# Nanobody design against a Hyphomicrobiales DUF1327 domain-containing protein

Target, the DUF1327 domain-containing protein: MSEIKLTKVEMRPGGQLLYYVRVNTAAGKVELPIAIMEQGSDASNETKVLQSSLAIAEELEGSIRFHLEAKP

Starting nanobody: QVQLQESGGGLVQAGGSLRLSCAASRSTVVIISANWYRQPPGMQRELVATIDFRGRTDYADSVKGRFTISRDRARNTVYLQMNSLKPEDTGVYYCNAELYDFDTYLLQDYWGQGTQVTVSS

Modelled complex:
Amino acid sequence: MSEIKLTKVEMRPGGQLLYYVRVNTAAGKVELPIAIMEQGSDASNETKVLQSSLAIAEELEGSIRFHLEAKP
Amino acid sequence: QVQLQESGGGLVQAGGSLRLSCAASRSTVVIISANWYRQPPGMQRELVATIDFRGRTDYADSVKGRFTISRDRARNTVYLQMNSLKPEDTGVYYCNAELYDFDTYLLQDYWGQGTQVTVSS
């Protein structure tokens, strides 16, 4: 079973918040940096971070699949 | 500064075809998902086509079967292929996309400036 931890590590100008998403999986530890725009509460910020993480994970899968299919 | 730029608009006769392109201005960003909107003369902006982060597409009823949204990962570009064009398709077409920047880690939505499509009878 995986475990997910969100850590807000930086507050940038213009309302950007940098989070690190740490996922402990059976295959190892993965850490994903994501900056989002402030959503108005800690709970909504963390929801946005998780939604963004899902989108990026799907893009990573797609990029890897594309690369594997493009190789001769 | 990251920008989205549409291209490929113009004047075309009814029944013709156009392909619109939407590209990000920096190589450090990747297009995660994208939408095409259009604004007909004197009307509200309306959603035309979507492509999500899994590559799933959806279309407005008025364009189904005639328009195709696609993404070229190699060129980091989103397209809208518009076939069998009608005068009713006339309007300004806008690209809207969610971009992830590998330098800053920012994931955010951006809008292009729009490209005019005019379909004459």
């Amino acid at each position: 079973m995986s475990e997910i931890k969100l850590t807000k590590v930086e507050m940038r100008p213009g309302g950007q918040l940098l989070y690190y998403v740490r996922v402990n999986t059976a295959a190892g530890k993965v850490e994903l940096p994501i900056a989002i725009m402030e959503q108005g509460s800690d709970a909504s910020n963390e929801t946005k971070v998780l939604q963004s993480s899902l989108a990026i994970a799907e893009e990573l899968e797609g990029s890897i699949r594309f690369h594997l299919e493009a190789k001769p | 500064q990251v920008q989205l730029q549409e291209s490929g608009g113009g004047l075309v006769q009814a029944g013709g075809s156009l392909r619109l392109s939407c590209a990000a201005s920096r190589s450090t960003v990747v297009i995660i998902s994208a939408n095409w909107y259009r604004q007909p003369p004197g009307m509200q902006r309306e959603l035309v086509a979507t492509i999500d982060f899994r590559g799933r597409t959806d279309y407005a009823d008025s364009v189904k079967g005639r328009f195709t949204i696609s993404r070229d990962r190699a060129r980091n570009t989103v397209y809208l292929q518009m076939n069998s064009l009608k005068p009713e398709d006339t309007g300004v077409y806008y690209c809207n996309a969610e971009l992830y920047d590998f330098d800053t880690y920012l994931l955010q939505d951006y809008w292009g400036q729009g490209t005019q499509v005019t379909v004459s009878s």

The site combined a helical face of the target, from Ser52 to Phe66, with neighbouring strand residues, including Arg12, Gln16, Leu18 and Leu32 to Met37. The nanobody met the helix with CDR1, CDR2 and framework residues, while CDR3 ran alongside the strands and also reached the helix. Nanobody positions are numbered sequentially along the chain.

All structures and effects described here came from computation, and none was measured in an experiment. Each candidate was made from the running best and compared with it.

## 1. Thr104Ile

Thr104 in CDR3 formed a backbone hydrogen bond to the target's Arg12. With isoleucine there, predicted binding was about the same, and the starting design remained the running best. The bond survived, as suits an interaction made by the main chain, so the threonine hydroxyl appeared dispensable.

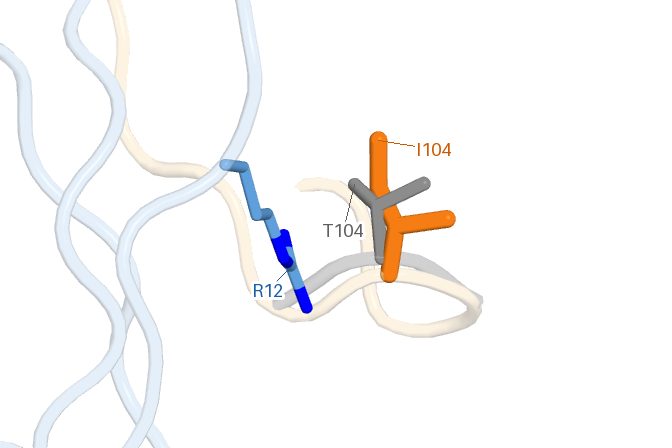
Thr104Ile beside Arg12, with the old side chain in gray, the new one in orange and target residues in blue. Throughout, dashed lines are the polar contacts of just the one model drawn; the discussion ignores those that don't recur across predictions.

## 2. Tyr105Leu

Tyr105 in CDR3 lay against the target's Leu18, Pro33 and Ile34, and shared a backbone hydrogen bond with Ala35. Leucine left predicted affinity essentially unchanged and was not kept. It retained Pro33 and the backbone bond but lost Leu18 and Ile34. The nanobody's Tyr100 picked up Ile34, which may have compensated.

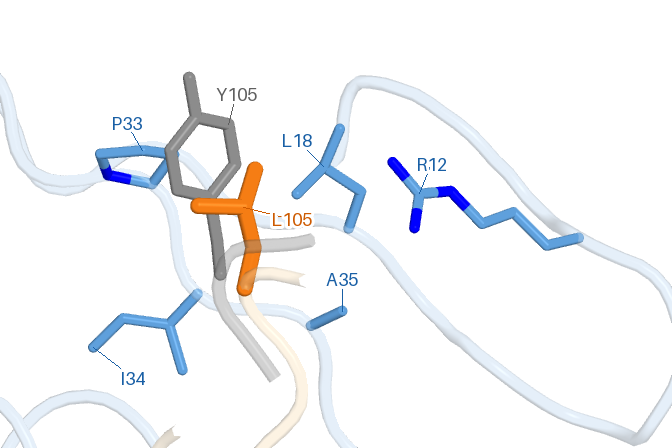
Tyr105Leu with target residues Leu18, Pro33, Ile34 and Ala35.

## 3. Arg54Tyr

Arg54 in CDR2 rested against Glu58 on the target helix and formed a salt bridge with it. Computed binding went down with tyrosine, and the candidate was dropped. No reliable bound arrangement emerged, so the cause was uncertain, though removing a positive charge beside an acidic surface was a plausible one.

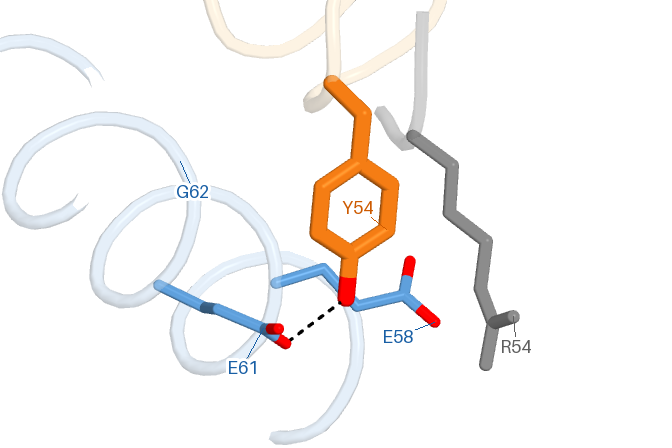
Arg54Tyr near target residues Glu58, Glu61 and Gly62.

## 4. Phe53Ile

Phe53 in CDR2 touched Ala55 and Glu58 of the target helix. Isoleucine made little difference to predicted binding and was not adopted. It kept those contacts and added Glu59, while the nanobody's Arg54 gained a salt bridge to Glu61 and its Val30 and Ala74 lost helix contacts. An aromatic ring seemed unnecessary here.

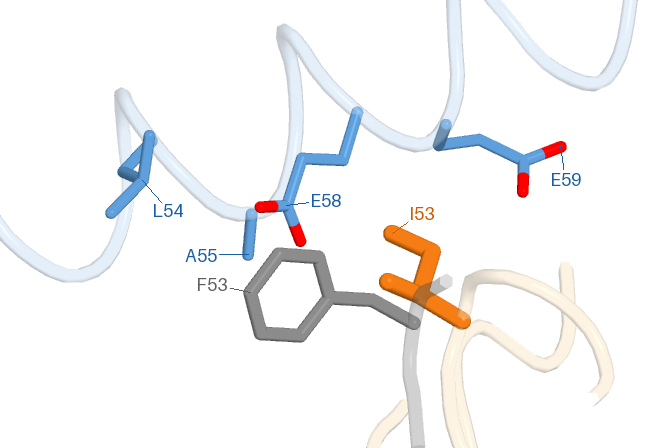
Phe53Ile with target residues Ala55, Glu58 and Glu59.

## 5. Leu106Phe

Leu106 in CDR3 sat against the target's Gln16 and Ala35. Phenylalanine was expected to enhance affinity, and this candidate became the running best. The ring kept those contacts and extended to Ile36 and Met37. Broader coverage of this largely nonpolar strand probably outweighed the loss of the salt bridge from the nanobody's Arg54 to Glu58.

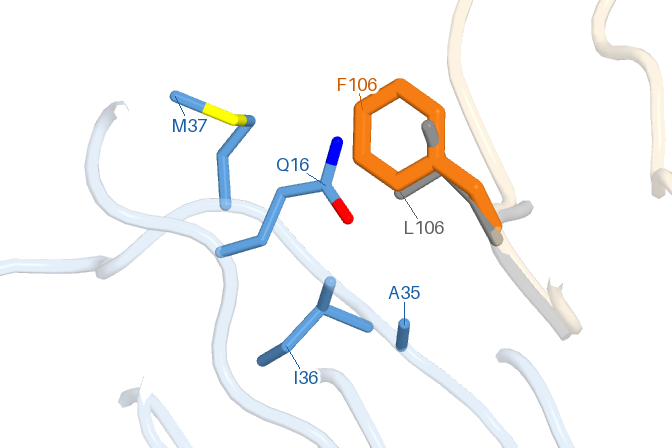
Leu106Phe with target residues Gln16, Ala35, Ile36 and Met37.

## 6. Glu98Tyr

In the running best, Glu98 of CDR3 formed a salt bridge with the target's Lys48. Predicted affinity decreased with tyrosine, so glutamate stayed. The new side chain only grazed Lys48, suggesting that a neutral ring was a poor replacement for the charge pair.

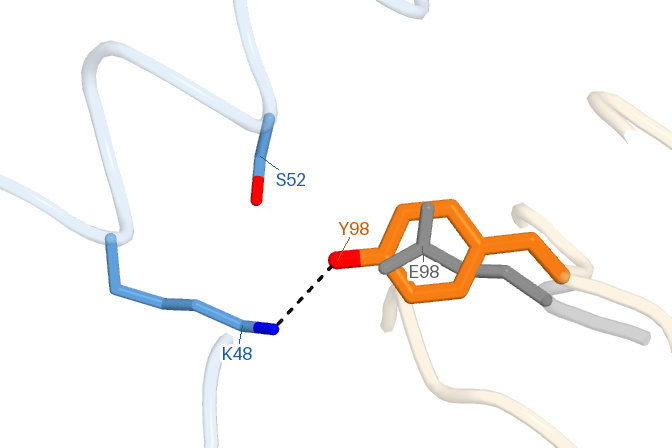
Glu98Tyr near target residues Lys48 and Ser52.

## 7. Phe106Asp

The nanobody's Phe106 covered the target's Gln16, Ala35, Ile36 and Met37. Predicted binding was weaker with aspartate, which was discarded. It formed a salt bridge with Arg12 and a hydrogen bond to Gln16, but gave up the nonpolar contacts, and contacts along the helix shifted too. The new polar interactions apparently could not make up for these changes.

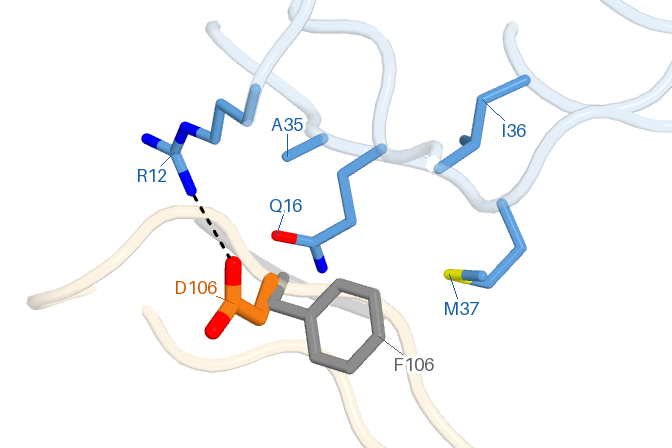
Phe106Asp with target residues Arg12, Gln16, Ala35, Ile36 and Met37.

## 8. Tyr105Phe

The nanobody's Tyr105 still touched the target's Leu18, Pro33 and Ile34 and bonded to the Ala35 backbone. Removing its hydroxyl left computed binding about level, and tyrosine was retained. Phenylalanine lost Ile34 but preserved the rest, implying that the hydroxyl contributed little.

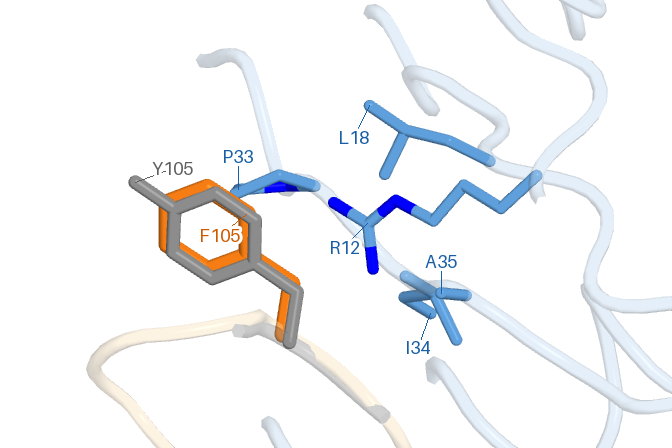
Tyr105Phe with target residues Leu18, Pro33, Ile34 and Ala35.

## 9. Tyr105Lys

This substitution put a positive charge where the nanobody's tyrosine met the target's Leu18, Pro33 and Ile34. It was expected to reduce affinity and was not carried forward. Lysine kept only Pro33 and the Ala35 backbone bond, just as the tolerated leucine had. The difference may therefore have come from placing a charge on a nonpolar patch near the target's Arg12.

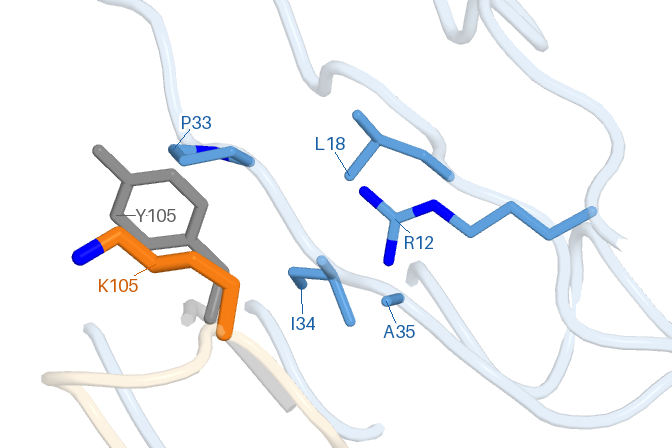
Tyr105Lys with target residues Arg12, Leu18, Pro33, Ile34 and Ala35.

## 10. Tyr100Arg

Tyr100 in CDR3 hydrogen-bonded to the backbone of the target's Pro33 and leaned on Ile56, linking strand and helix. Predicted affinity decreased sharply with arginine, and the candidate was set aside. The complex could not be modelled with confidence, leaving the new contacts unknown. A flexible, charged side chain may have been unable to replace a ring that combined nonpolar contact with a well-placed hydrogen bond.

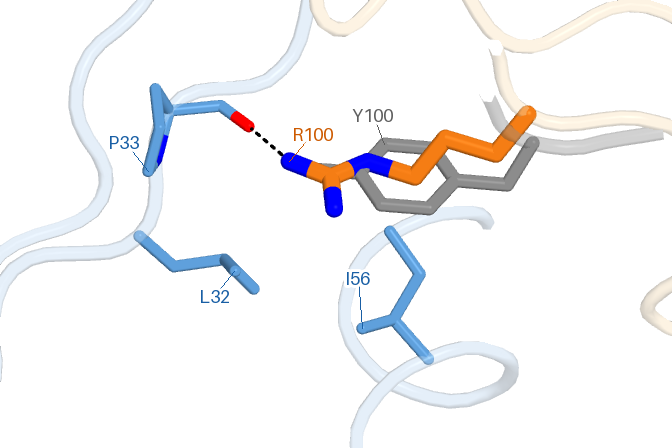
Tyr100Arg near target residues Leu32, Pro33 and Ile56.

## 11. Ile32Phe

Ile32 in CDR1 contacted Ala55, Ile56 and Glu59 on the target helix. With phenylalanine, computed binding went down, so isoleucine remained. The ring reached the same residues, but the nanobody's Arg71, Arg73 and Leu107 each lost a helix contact, although Arg54 regained its salt bridge. The extra bulk probably disturbed the surrounding fit.

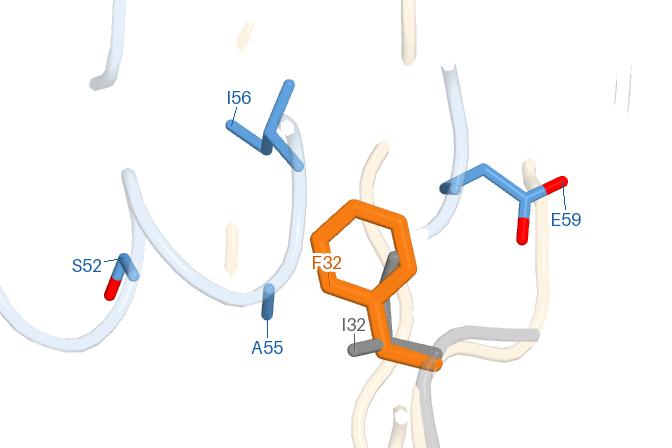
Ile32Phe with target residues Ala55, Ile56 and Glu59.

## 12. Phe53Gln

The nanobody's Phe53 now lay against the target's Leu54, Ala55 and Glu58. Predicted binding was stronger with glutamine, making this the running best, with Phe106 carried along. Glutamine kept Ala55 and Glu58 and added a hydrogen bond to Glu58, probably a better match for this partly acidic surface. In the framework, Arg73 gained contact with the target's Ser63, while Arg71 lost its salt bridge to Glu59 and Ala74 left Phe66.

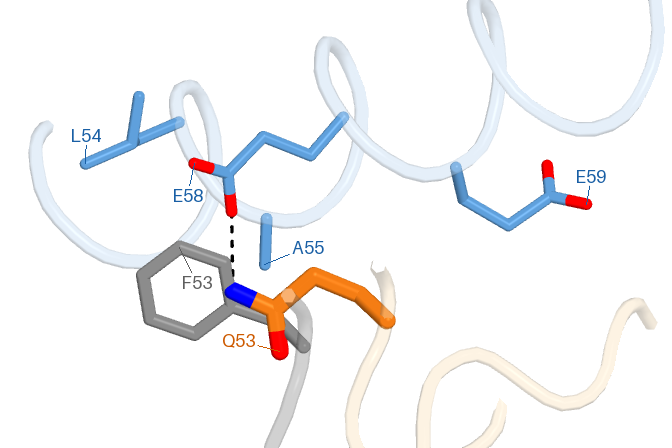
Phe53Gln with target residues Leu54, Ala55, Glu58 and Glu59.

## 13. Phe106Ile

Isoleucine replaced the CDR3 ring that spanned the target's Gln16, Ala35, Ile36 and Met37. Predicted affinity decreased, and Phe106 stayed. Isoleucine touched only Gln16, suggesting that hydrophobicity was not enough without the reach to cover the strand.

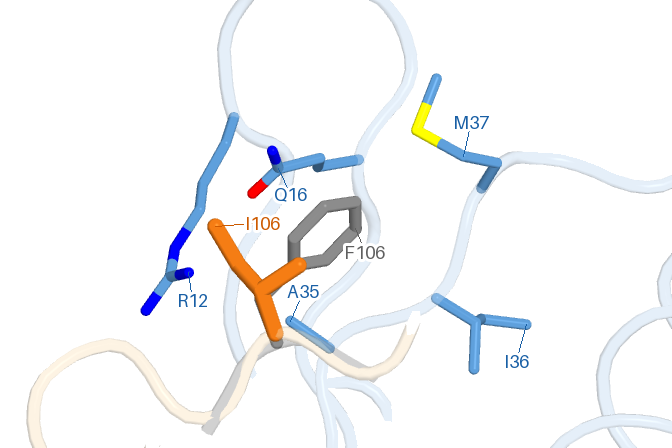
Phe106Ile with target residues Gln16, Ala35, Ile36 and Met37.

## 14. Tyr105Phe

This substitution recurred, now alongside Gln53, with the nanobody's Tyr105 still against the target's Leu18, Pro33 and Ile34. Predicted binding hardly moved, and the running best stood. Again only the Ile34 contact disappeared, supporting the inference that the hydroxyl was optional.

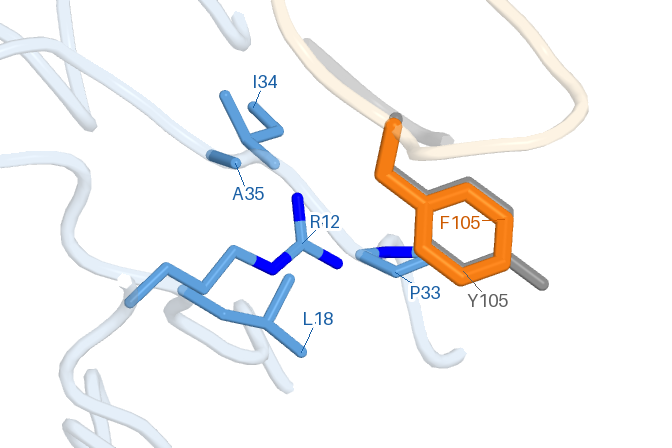
Tyr105Phe in the Gln53 background, with target residues Leu18, Pro33, Ile34 and Ala35.

## 15. Gln53His

Gln53 in CDR2 touched the target's Ala55 and Glu58 and hydrogen-bonded to the latter. Histidine was expected to reduce affinity and was passed over. It preserved the interactions with Glu58 but lost Ala55, a contact that phenylalanine, isoleucine and glutamine had all made. Glutamine's advantage may have lain in supplying both the bond and that contact.

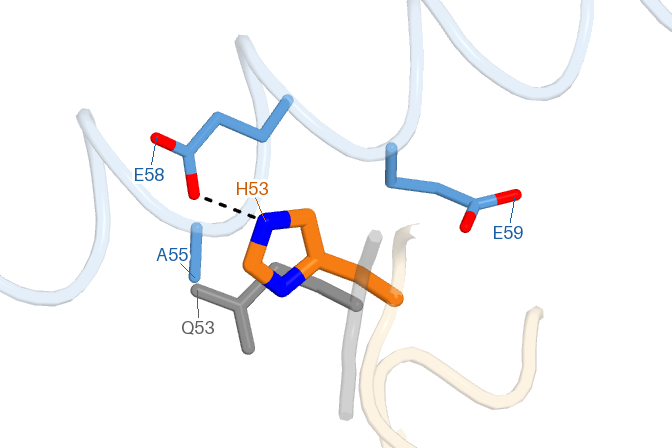
Gln53His with target residues Ala55, Glu58 and Glu59.

## 16. Phe106Ser

A small polar side chain took the place of the nanobody's Phe106, which contacted the target's Gln16, Ala35, Ile36 and Met37. Computed binding went down, and phenylalanine was kept. Serine offered only a hydrogen bond to Gln16. As with aspartate and isoleucine, leaving the strand uncovered was the likely cost.

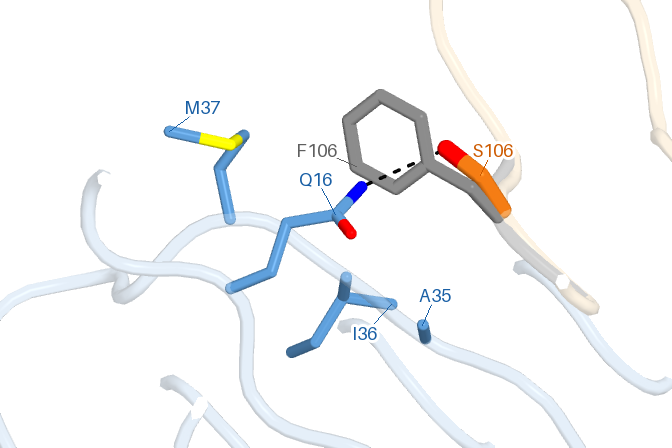
Phe106Ser with target residues Gln16, Ala35, Ile36 and Met37.

## 17. Thr104Glu

The nanobody's Thr104 was still linked through its backbone to the target's Arg12. Predicted binding was far weaker with glutamate, which was not taken forward. The backbone bond persisted and no salt bridge to Arg12 appeared. With the contacts unchanged, they did not explain the size of the drop.

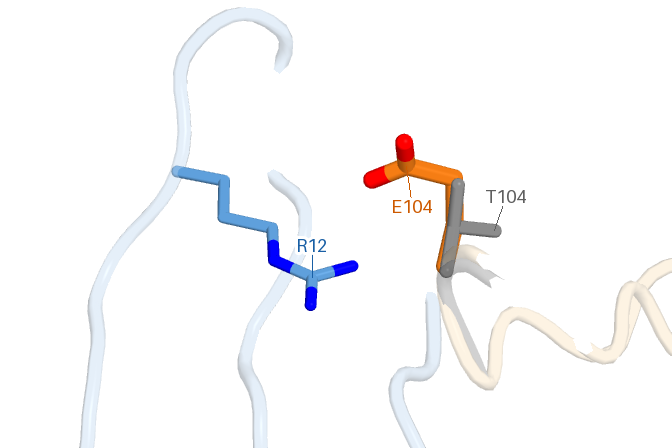
Thr104Glu beside the target's Arg12.

## 18. Leu107Tyr

Leu107 in CDR3 shared a backbone hydrogen bond with the target's Ala35 and touched Ser52 and Ile56 on the helix. Predicted affinity increased with tyrosine, and the candidate became the running best. Tyrosine preserved these interactions and added Ile34, while the nanobody's Ile32 regained contact with Ile56. The larger ring probably filled the space between strand and helix more completely.

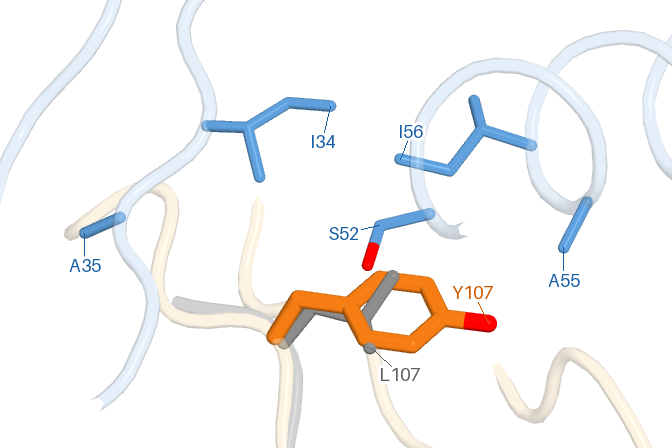
Leu107Tyr with target residues Ile34, Ala35, Ser52, Ala55 and Ile56.

## The overall best and what the target favors

The best design carried Phe53Gln, Leu106Phe and Leu107Tyr. Its predicted binding was far stronger than that of the starting nanobody, and its interface was modelled with confidence.

Final sequence: QVQLQESGGGLVQAGGSLRLSCAASRSTVVIISANWYRQPPGMQRELVATIDQRGRTDYADSVKGRFTISRDRARNTVYLQMNSLKPEDTGVYYCNAELYDFDTYFYQDYWGQGTQVTVSS

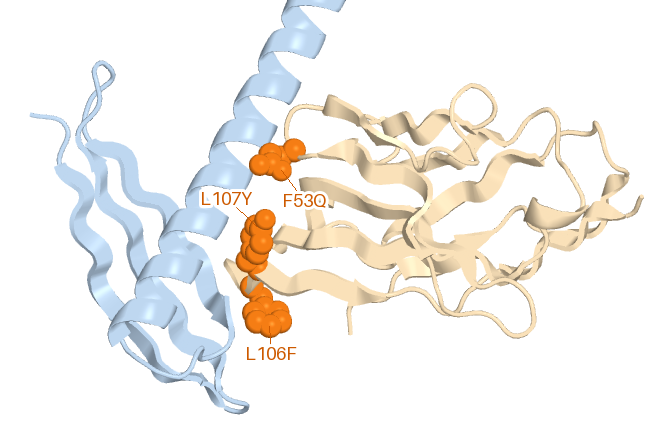
The final complex, with the target in pale blue, the nanobody in pale orange and the side chains that differ from the start as orange spheres.

Along the target strands, the predictions favored a CDR3 that paired its backbone with Ala35 through positions 105 and 107 and presented large aromatic side chains. Phe106 covered Ala35 to Met37, while Tyr100 and Tyr107 each joined the strand to Ile56 on the helix. Position 105 accepted tyrosine, phenylalanine or leucine, and position 104 accepted threonine or isoleucine.

Against the helix, the predictions favored isoleucine over a bulkier ring at nanobody position 32, glutamine at 53 to touch Ala55 and bond to Glu58, and arginine at 54 beside that same glutamate. Glu98, which had paired with the target's Lys48, was worth keeping. Framework Arg73 formed a salt bridge with Glu59 but was never varied.

The predictions argued against the charges tried at nanobody positions 100, 104, 105 and 106, smaller side chains at 106, histidine at 53, and tyrosine in place of the charged residues at 54 and 98.